A histidine on one strand of bacterial polyribonucleotide nucleotidyltransferase, an RNA-degrading enzyme, marks the site this antibody Fv is modelled against. The same surface carries a polar loop, exposed phenylalanines, and a mix of arginines and acidic residues.

The target sequence: MKIAATDGDKAQHAIRRIEEITAEIEVGRIYNGKVTRIVDFGAFVAIGGGKEGLVHISQIADKRVEKVTDYLQMGQEVPVKVLEVDRQGRVRLSIKEATEQTPSAAAPEAPAAEQGE

The starting Fv: VH: QVQLVQSGAEVKKPGASVKVSCKGSGYNFRVYVIHWVRQAPGQRLEWIGEIDPSNGITYYNQKFKGRVTLTVDISASTAYMELSSLRSEDTAVYYCARLWLWGGLPSDGGVWGQGTLVTVSS VL: DVVMTQSPLSLPVTPGEPASISCRSSQSLVGSQGYNYLNWYLQKPGQSPQLLIYGASNRASGVPDRFSGSGSGTDFTLKISRVEAEDVGVYYCMQFLSRPITFGQGTKVEIK

Predicted starting complex, target first:
Amino acid sequence: MKIAATDGDKAQHAIRRIEEITAEIEVGRIYNGKVTRIVDFGAFVAIGGGKEGLVHISQIADKRVEKVTDYLQMGQEVPVKVLEVDRQGRVRLSIKEATEQTPSAAAPEAPAAEQGE
Amino acid sequence: QVQLVQSGAEVKKPGASVKVSCKGSGYNFRVYVIHWVRQAPGQRLEWIGEIDPSNGITYYNQKFKGRVTLTVDISASTAYMELSSLRSEDTAVYYCARLWLWGGLPSDGGVWGQGTLVTVSS
Amino acid sequence: DVVMTQSPLSLPVTPGEPASISCRSSQSLVGSQGYNYLNWYLQKPGQSPQLLIYGASNRASGVPDRFSGSGSGTDFTLKISRVEAEDVGVYYCMQFLSRPITFGQGTKVEIK
Repeated sequence: MKIAATDGDKAQHAIRRIEEITAEIEVGRIYNGKVTRIVDFGAFVAIGGGKEGLVHISQIADKRVEKVTDYLQMGQEVPVKVLEVDRQGRVRLSIKEATEQTPSAAAPEAPAAEQGE
Repeated sequence: QVQLVQSGAEVKKPGASVKVSCKGSGYNFRVYVIHWVRQAPGQRLEWIGEIDPSNGITYYNQKFKGRVTLTVDISASTAYMELSSLRSEDTAVYYCARLWLWGGLPSDGGVWGQGTLVTVSS
Repeated sequence: DVVMTQSPLSLPVTPGEPASISCRSSQSLVGSQGYNYLNWYLQKPGQSPQLLIYGASNRASGVPDRFSGSGSGTDFTLKISRVEAEDVGVYYCMQFLSRPITFGQGTKVEIK
């Protein structure tokens, strides 16, 4: 007996899992990021798969930000949109553009989560 | 090839204004911050400020705040630096540059324009 | 503002000899995660600055291995193991941990 749909389902799940592990970073895609470093000019954010990008301070919110730490903290999880991946594989990210898809009624309180789990 | 090409040299009198252009090519102009740095004769490099082309948000060295205005024209892939109320000590070569690249490091040196000499003399 | 101090300011060298340039910052340049926000640039005569070393110790793409950077916190050193004629110019350290971005005075390396 040929192992029918069950073997096909397992093969498809295995293929999808391999594709997820090896997926390249896609420009325009939103990832769930984690802040790994904070400096005066922005924040570095891990987006999975050992990949990290920069959110420049101008990309944190829909207004001019004075201090990164007013909006972000180490280890914070935040949605980020990929703006560009350069020729050396360096990733440029935006929090502002990732959160523009959130209804405006929640926007001022949503982009930068408080310290928490 | 990623390039930043600046406008030509300018001679100005004290009290005038100058506007230096910086045209980017070979990359997605919208997503890279442009920095402006100057170097007076025999002096160190001095950071003026930066602009995000995607939204026009600027950050200035406080030394120049009130006299410098950074702008962009996305459709022309061009950044501008305007410095007003010129003084003789503003005589310098003015550079535009992409400084902050992958990993948040202005560290990879990015790409620098060729420089624009601005001479302020009476 | 973070003050960057280089020494020496002038460095005449004989080709084939080593050279060493010091850079000191008025505050620590080590951020979170242990990274040093200190770069070295070379400005050759008549040219724009070009990156040599990033993060205190990492050579930029295309930079010969005779260039090395070291140090952490407030004290940094650029070394050229064997100076060549094309190495002449002004060397700058730059900090980018805090705004405004600031540069050292420069060290002019020239062949004697």

Every structure here is predicted, and every verdict on binding comes from scoring those modelled interfaces, with nothing measured. Numbering runs sequentially along each chain. Antibody residues are marked VH or VL, and unmarked ones belong to the target.

That histidine, His56, meets VH Val33 and VH Glu50, while CDR-H2 follows the target loop from Ile57 to Val65. VL covers the stretch from Arg37 to Phe41. Each step makes one swap in the template, meaning the best design so far.

Step 1 is VH N55H in CDR-H2, where the asparagine hydrogen-bonds to the backbone of Ser58. The variant is far inferior by the score. It yields no reliable model of the complex, so contacts cannot tell us why.

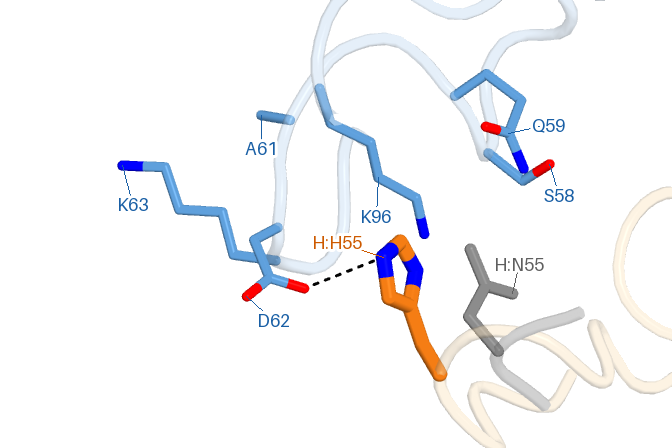
VH N55H near Ser58, Gln59 and Lys96, with the old side chain gray, the new one orange and target residues blue. Dashes in these pictures mark polar contacts in a single prediction; some don't hold up in repeat predictions, and the text doesn't count them.

Step 2, VH G103K, replaces a CDR-H3 glycine that grazes Arg37 and Phe44. Predicted binding is about the same, and the template stays. The lysine forms a salt bridge with Glu52 but also lies against the positive Arg37, so attraction and repulsion may cancel.

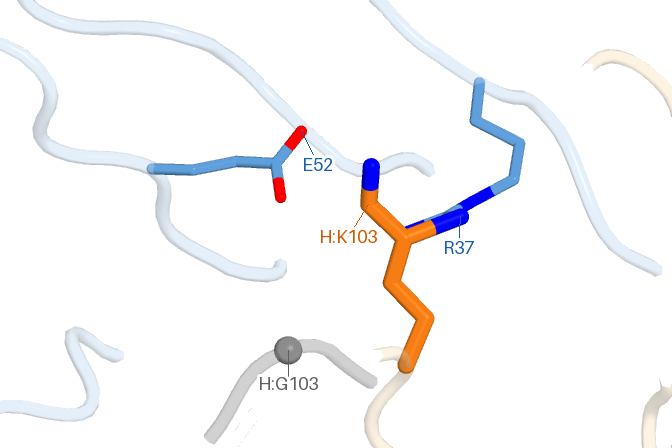
VH G103K with Arg37 and Glu52, the old binder overlaid on the new pose.

In step 3, VH E50Y changes the CDR-H2 glutamate that hydrogen-bonds to His56. The result is a much poorer predicted binder. Its placement on the target is uncertain, leaving it a guess that the ring is too bulky for this polar contact.

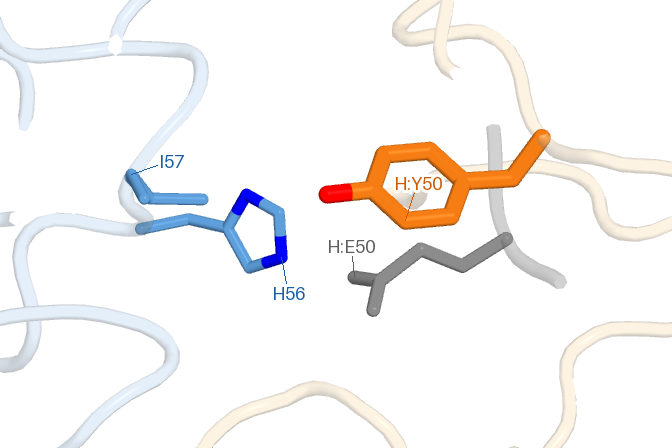
VH E50Y beside His56 and Ile57.

Step 4 moves to CDR-H1 with VH R30Y, at an arginine salt-bridged to Glu97. This swap is predicted to diminish binding sharply. No dependable pose emerges, though losing the charge pair is a plausible cause.

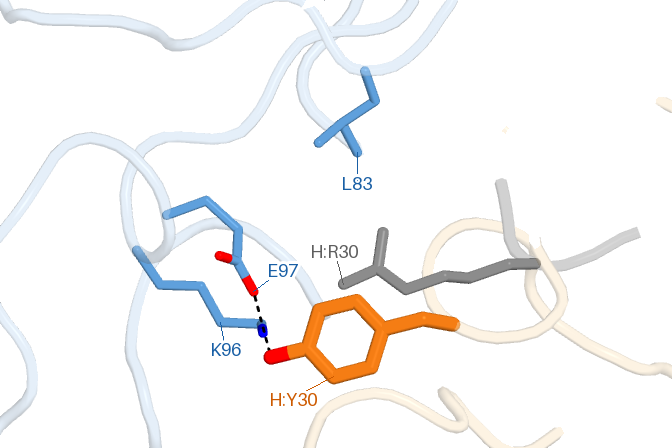
VH R30Y with Leu83, Lys96 and Glu97.

Step 5, VL G31D, alters a CDR-L1 glycine with no lasting target contact. The variant is far superior by the score and becomes the template. The aspartate only brushes Arg37. Attraction between opposite charges may help, but so faint a contact does not fully explain the gain.

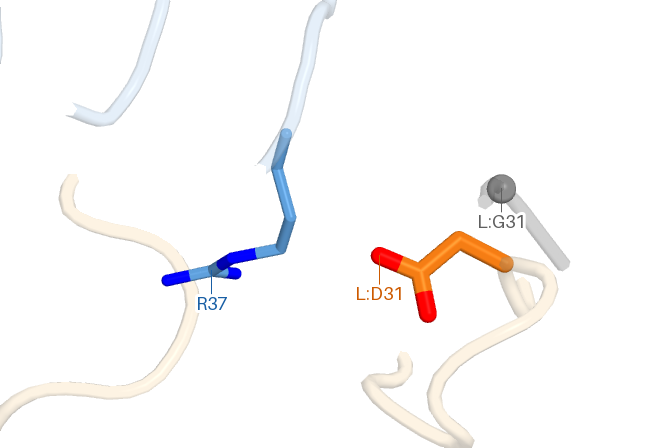
VL G31D near Arg37.

Step 6 is VH S54P, at a CDR-H2 serine that hydrogen-bonds to Gln59. It gives a far poorer predicted binder. Proline keeps no stable contact, and the model also loses the VH Arg30 bridge to Glu97 and the packing of VH Leu105 against Arg90. Besides removing the hydroxyl, the rigid ring may shift how VH sits.

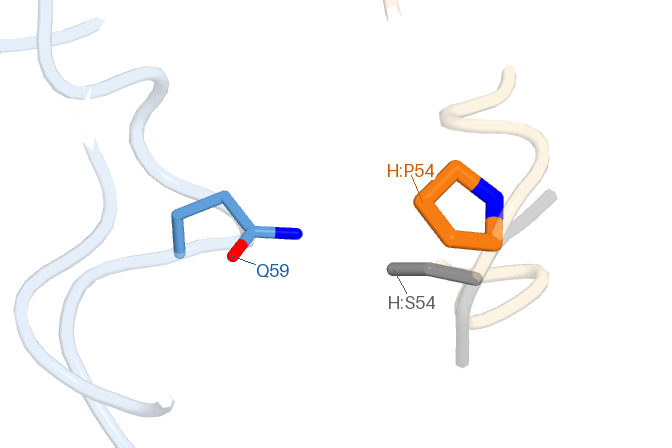
VH S54P beside Gln59.

In step 7, VH Y59W replaces a CDR-H2 tyrosine that rests against Ile57 and Arg64 and hydrogen-bonds to the Val65 backbone. By the score, it is greatly inferior. Tryptophan lies against His56, Ile57 and Ser58 without that hydrogen bond, and VH Ile57 loses touch with Ser58. The larger ring seems to settle differently at its neighbour's expense.

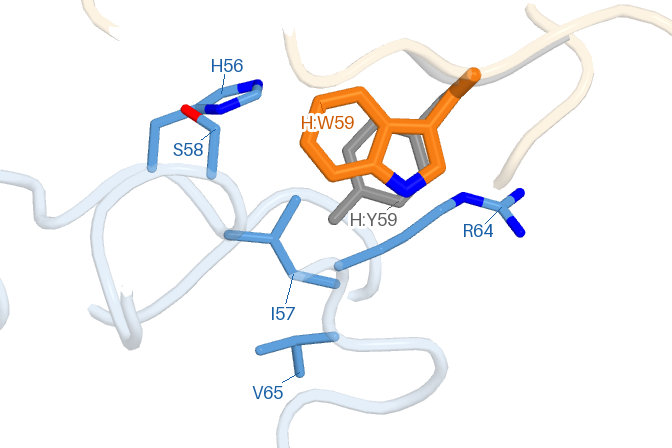
VH Y59W among His56, Ile57, Ser58, Arg64 and Val65.

Step 8, VH N28V, changes a CDR-H1 asparagine in glancing contact with Glu84. The swap is predicted to diminish binding. Valine touches Glu84 just as lightly, so the contacts leave the drop unexplained.

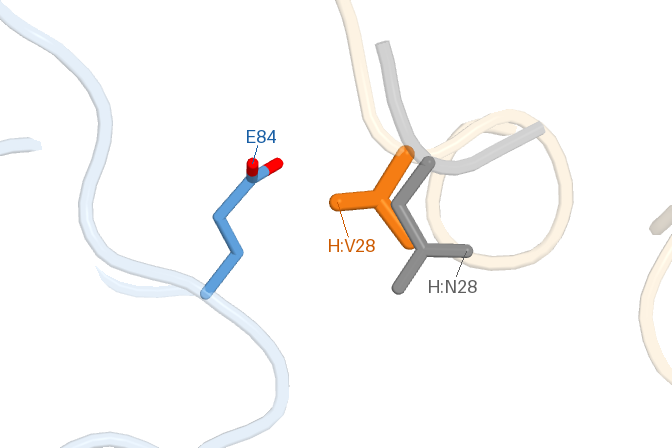
VH N28V near Glu84.

Step 9 is VH D52S. This CDR-H2 aspartate sits against Ser58 and hydrogen-bonds to both it and Gln59. Serine makes a much poorer predicted binder. The hydrogen bonds survive, but the packing goes, as does a hydrogen bond from VL Tyr37 to Arg37. Aspartate's size or charge probably matters too.

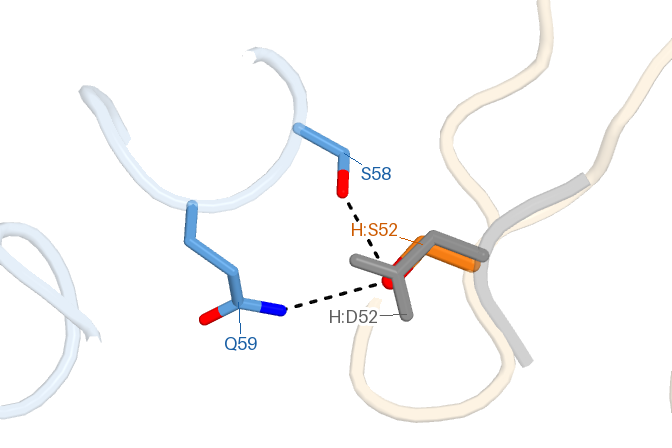
VH D52S with Ser58 and Gln59.

In step 10, VH L105Y replaces a CDR-H3 leucine that leans on Arg90. The score is essentially level, and the swap is not kept. Tyrosine only skims Glu52, suggesting that the leucine's contact is not critical.

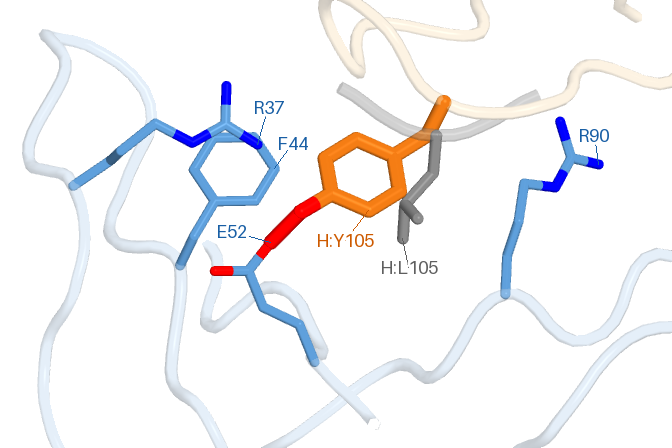
VH L105Y with Arg37, Phe44, Glu52 and Arg90.

Step 11 repeats VH N55H on the template carrying VL G31D, again at the asparagine bonded to the Ser58 backbone. The variant is inferior by the score. This time histidine keeps that bond and presses against Ser58 and Lys96. Both attempts suggest that the smaller amide fits better, though the contacts do not show why.

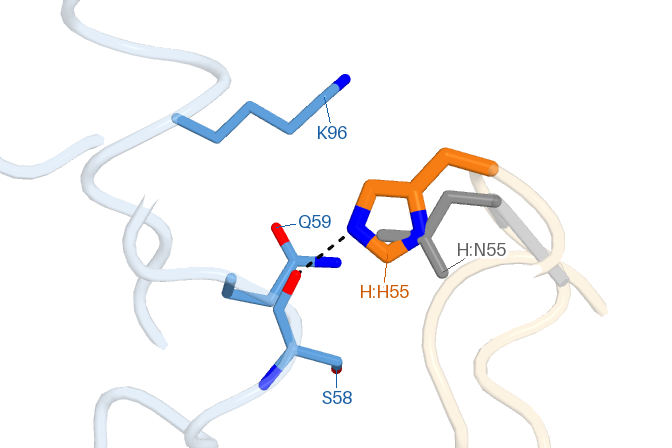
VH N55H with Ser58, Gln59 and Lys96.

Step 12, VH W100D, exchanges a CDR-H3 tryptophan lying against Arg90 and Arg92. It is predicted to boost binding and joins VL G31D in the template. Aspartate forms salt bridges with both arginines. That charge match apparently outweighs losing the ring and a contact between VH Leu101 and Phe41.

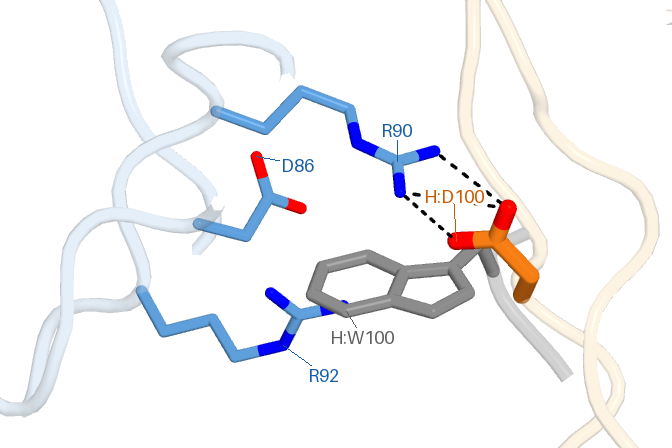
VH W100D with Asp86, Arg90 and Arg92.

Step 13 is VL R99M in CDR-L3. The arginine hydrogen-bonds to Asp40 through its own backbone, and also bonds to that residue's backbone. Predicted binding hardly moves, so the template stands. Methionine retains the bond from its own main chain and nestles against Asp40, which may make up for the one lost.

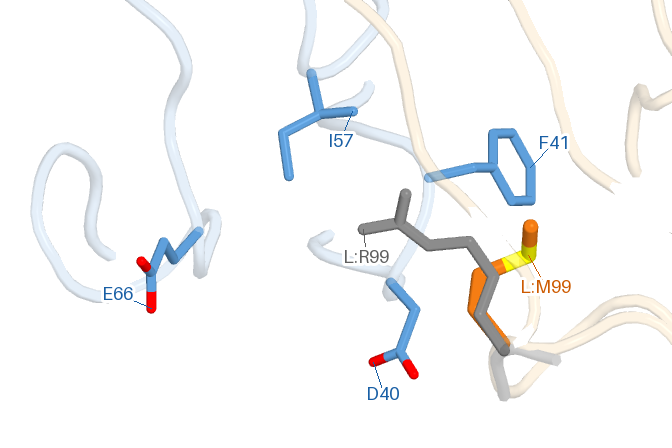
VL R99M near Asp40, Phe41, Ile57 and Glu66.

In step 14, VL Y37R replaces a CDR-L1 tyrosine that hydrogen-bonds to the target's Arg37 and covers Val39 and Phe41. The swap is predicted to diminish binding greatly. The new arginine scarcely reaches Val39. A flexible, charged chain is probably a poor substitute for a ring on this hydrophobic patch.

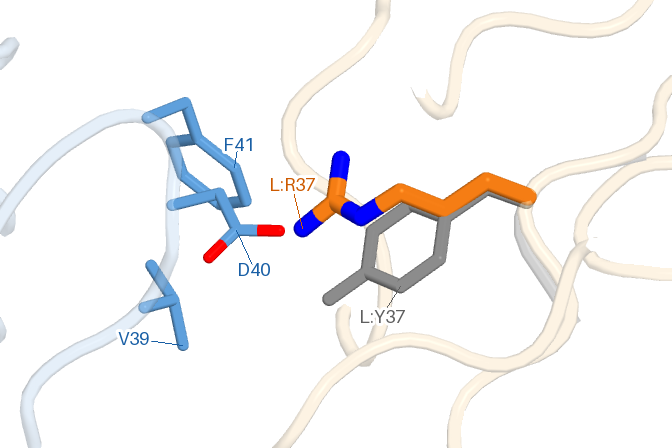
VL Y37R with Val39, Asp40 and Phe41, the old binder overlaid on the new pose.

Step 15, VH V33Y, changes the CDR-H1 valine seated against His56. The variant is far inferior by the score. Tyrosine still contacts His56, so no lost partner explains the result, though crowding is possible.

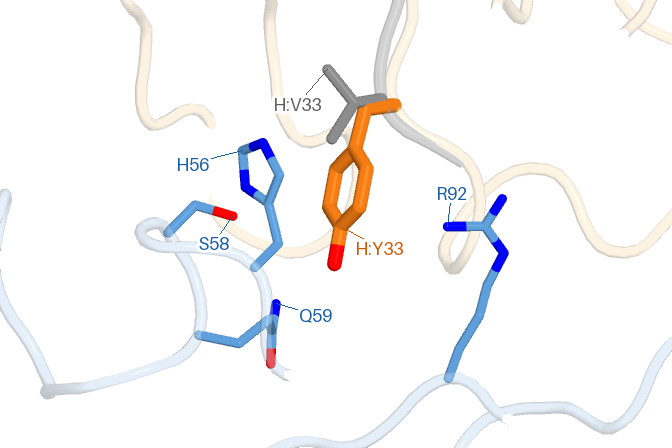
VH V33Y with His56, Ser58, Gln59 and Arg92.

Step 16 is VH Y32D, at a CDR-H1 tyrosine that hydrogen-bonds to Glu84 and lies against it and Arg92. The result is a poorer predicted binder. Aspartate gains a salt bridge to Arg92 but leaves Glu84. Meanwhile, VH Arg98 comes near the like-charged Arg92, and VH Trp102 loses contact with Phe44. These costs likely exceed the value of the new bridge.

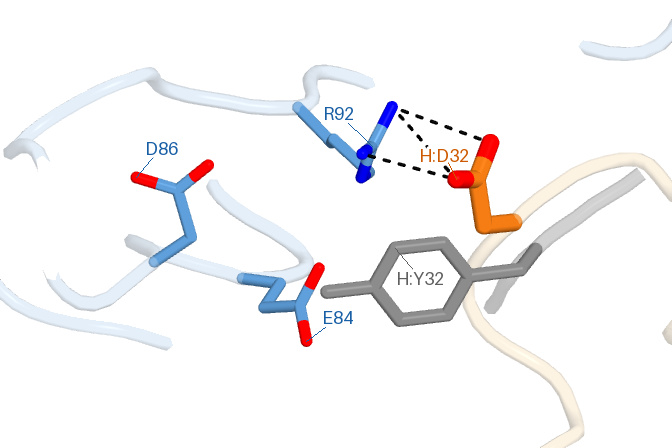
VH Y32D with Glu84, Asp86 and Arg92.

The best design overall carries VL G31D and VH W100D: VH: QVQLVQSGAEVKKPGASVKVSCKGSGYNFRVYVIHWVRQAPGQRLEWIGEIDPSNGITYYNQKFKGRVTLTVDISASTAYMELSSLRSEDTAVYYCARLDLWGGLPSDGGVWGQGTLVTVSS VL: DVVMTQSPLSLPVTPGEPASISCRSSQSLVDSQGYNYLNWYLQKPGQSPQLLIYGASNRASGVPDRFSGSGSGTDFTLKISRVEAEDVGVYYCMQFLSRPITFGQGTKVEIK

It is a far better predicted binder than the start, and its interface is modelled with confidence. In this model, VL Asp31 forms a salt bridge with Arg37.

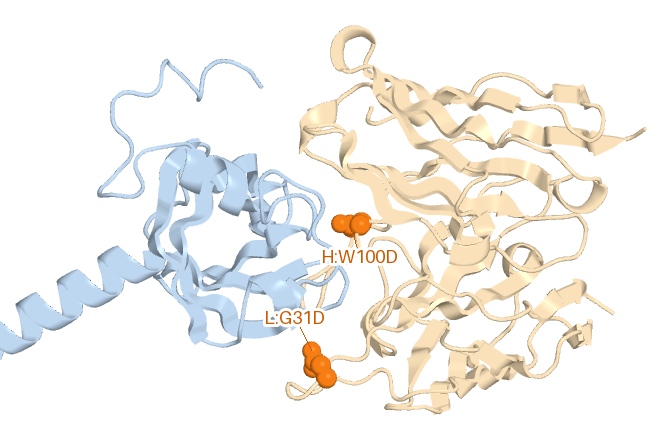
The whole final complex, with the target pale blue, the binder pale orange and the side chains from VL G31D and VH W100D as orange spheres.

For this target, the predictions favor acidic side chains facing its arginines: VL Asp31 at Arg37, and VH Asp100 at Arg90 and Arg92. Charge pairing has limits, since VH Tyr32 does better against Glu84 and Arg92 than an aspartate does. Tyrosine is also preferred at VL 37, over Val39 and Phe41, and at VH 59, where it reaches the Val65 backbone.

Around His56, Ser58 and Gln59, the models favor a compact VH Val33 and the polar set of VH Glu50, VH Asp52, VH Ser54 and VH Asn55. They also favor keeping VH Arg30 opposite Glu97, and VH Asn28 near Glu84. VH 103, VH 105 and VL 99 tolerate the swaps tried. What the predictions argue against is extra bulk beside His56, proline at VH 54, and trading a well-seated tyrosine for a charge.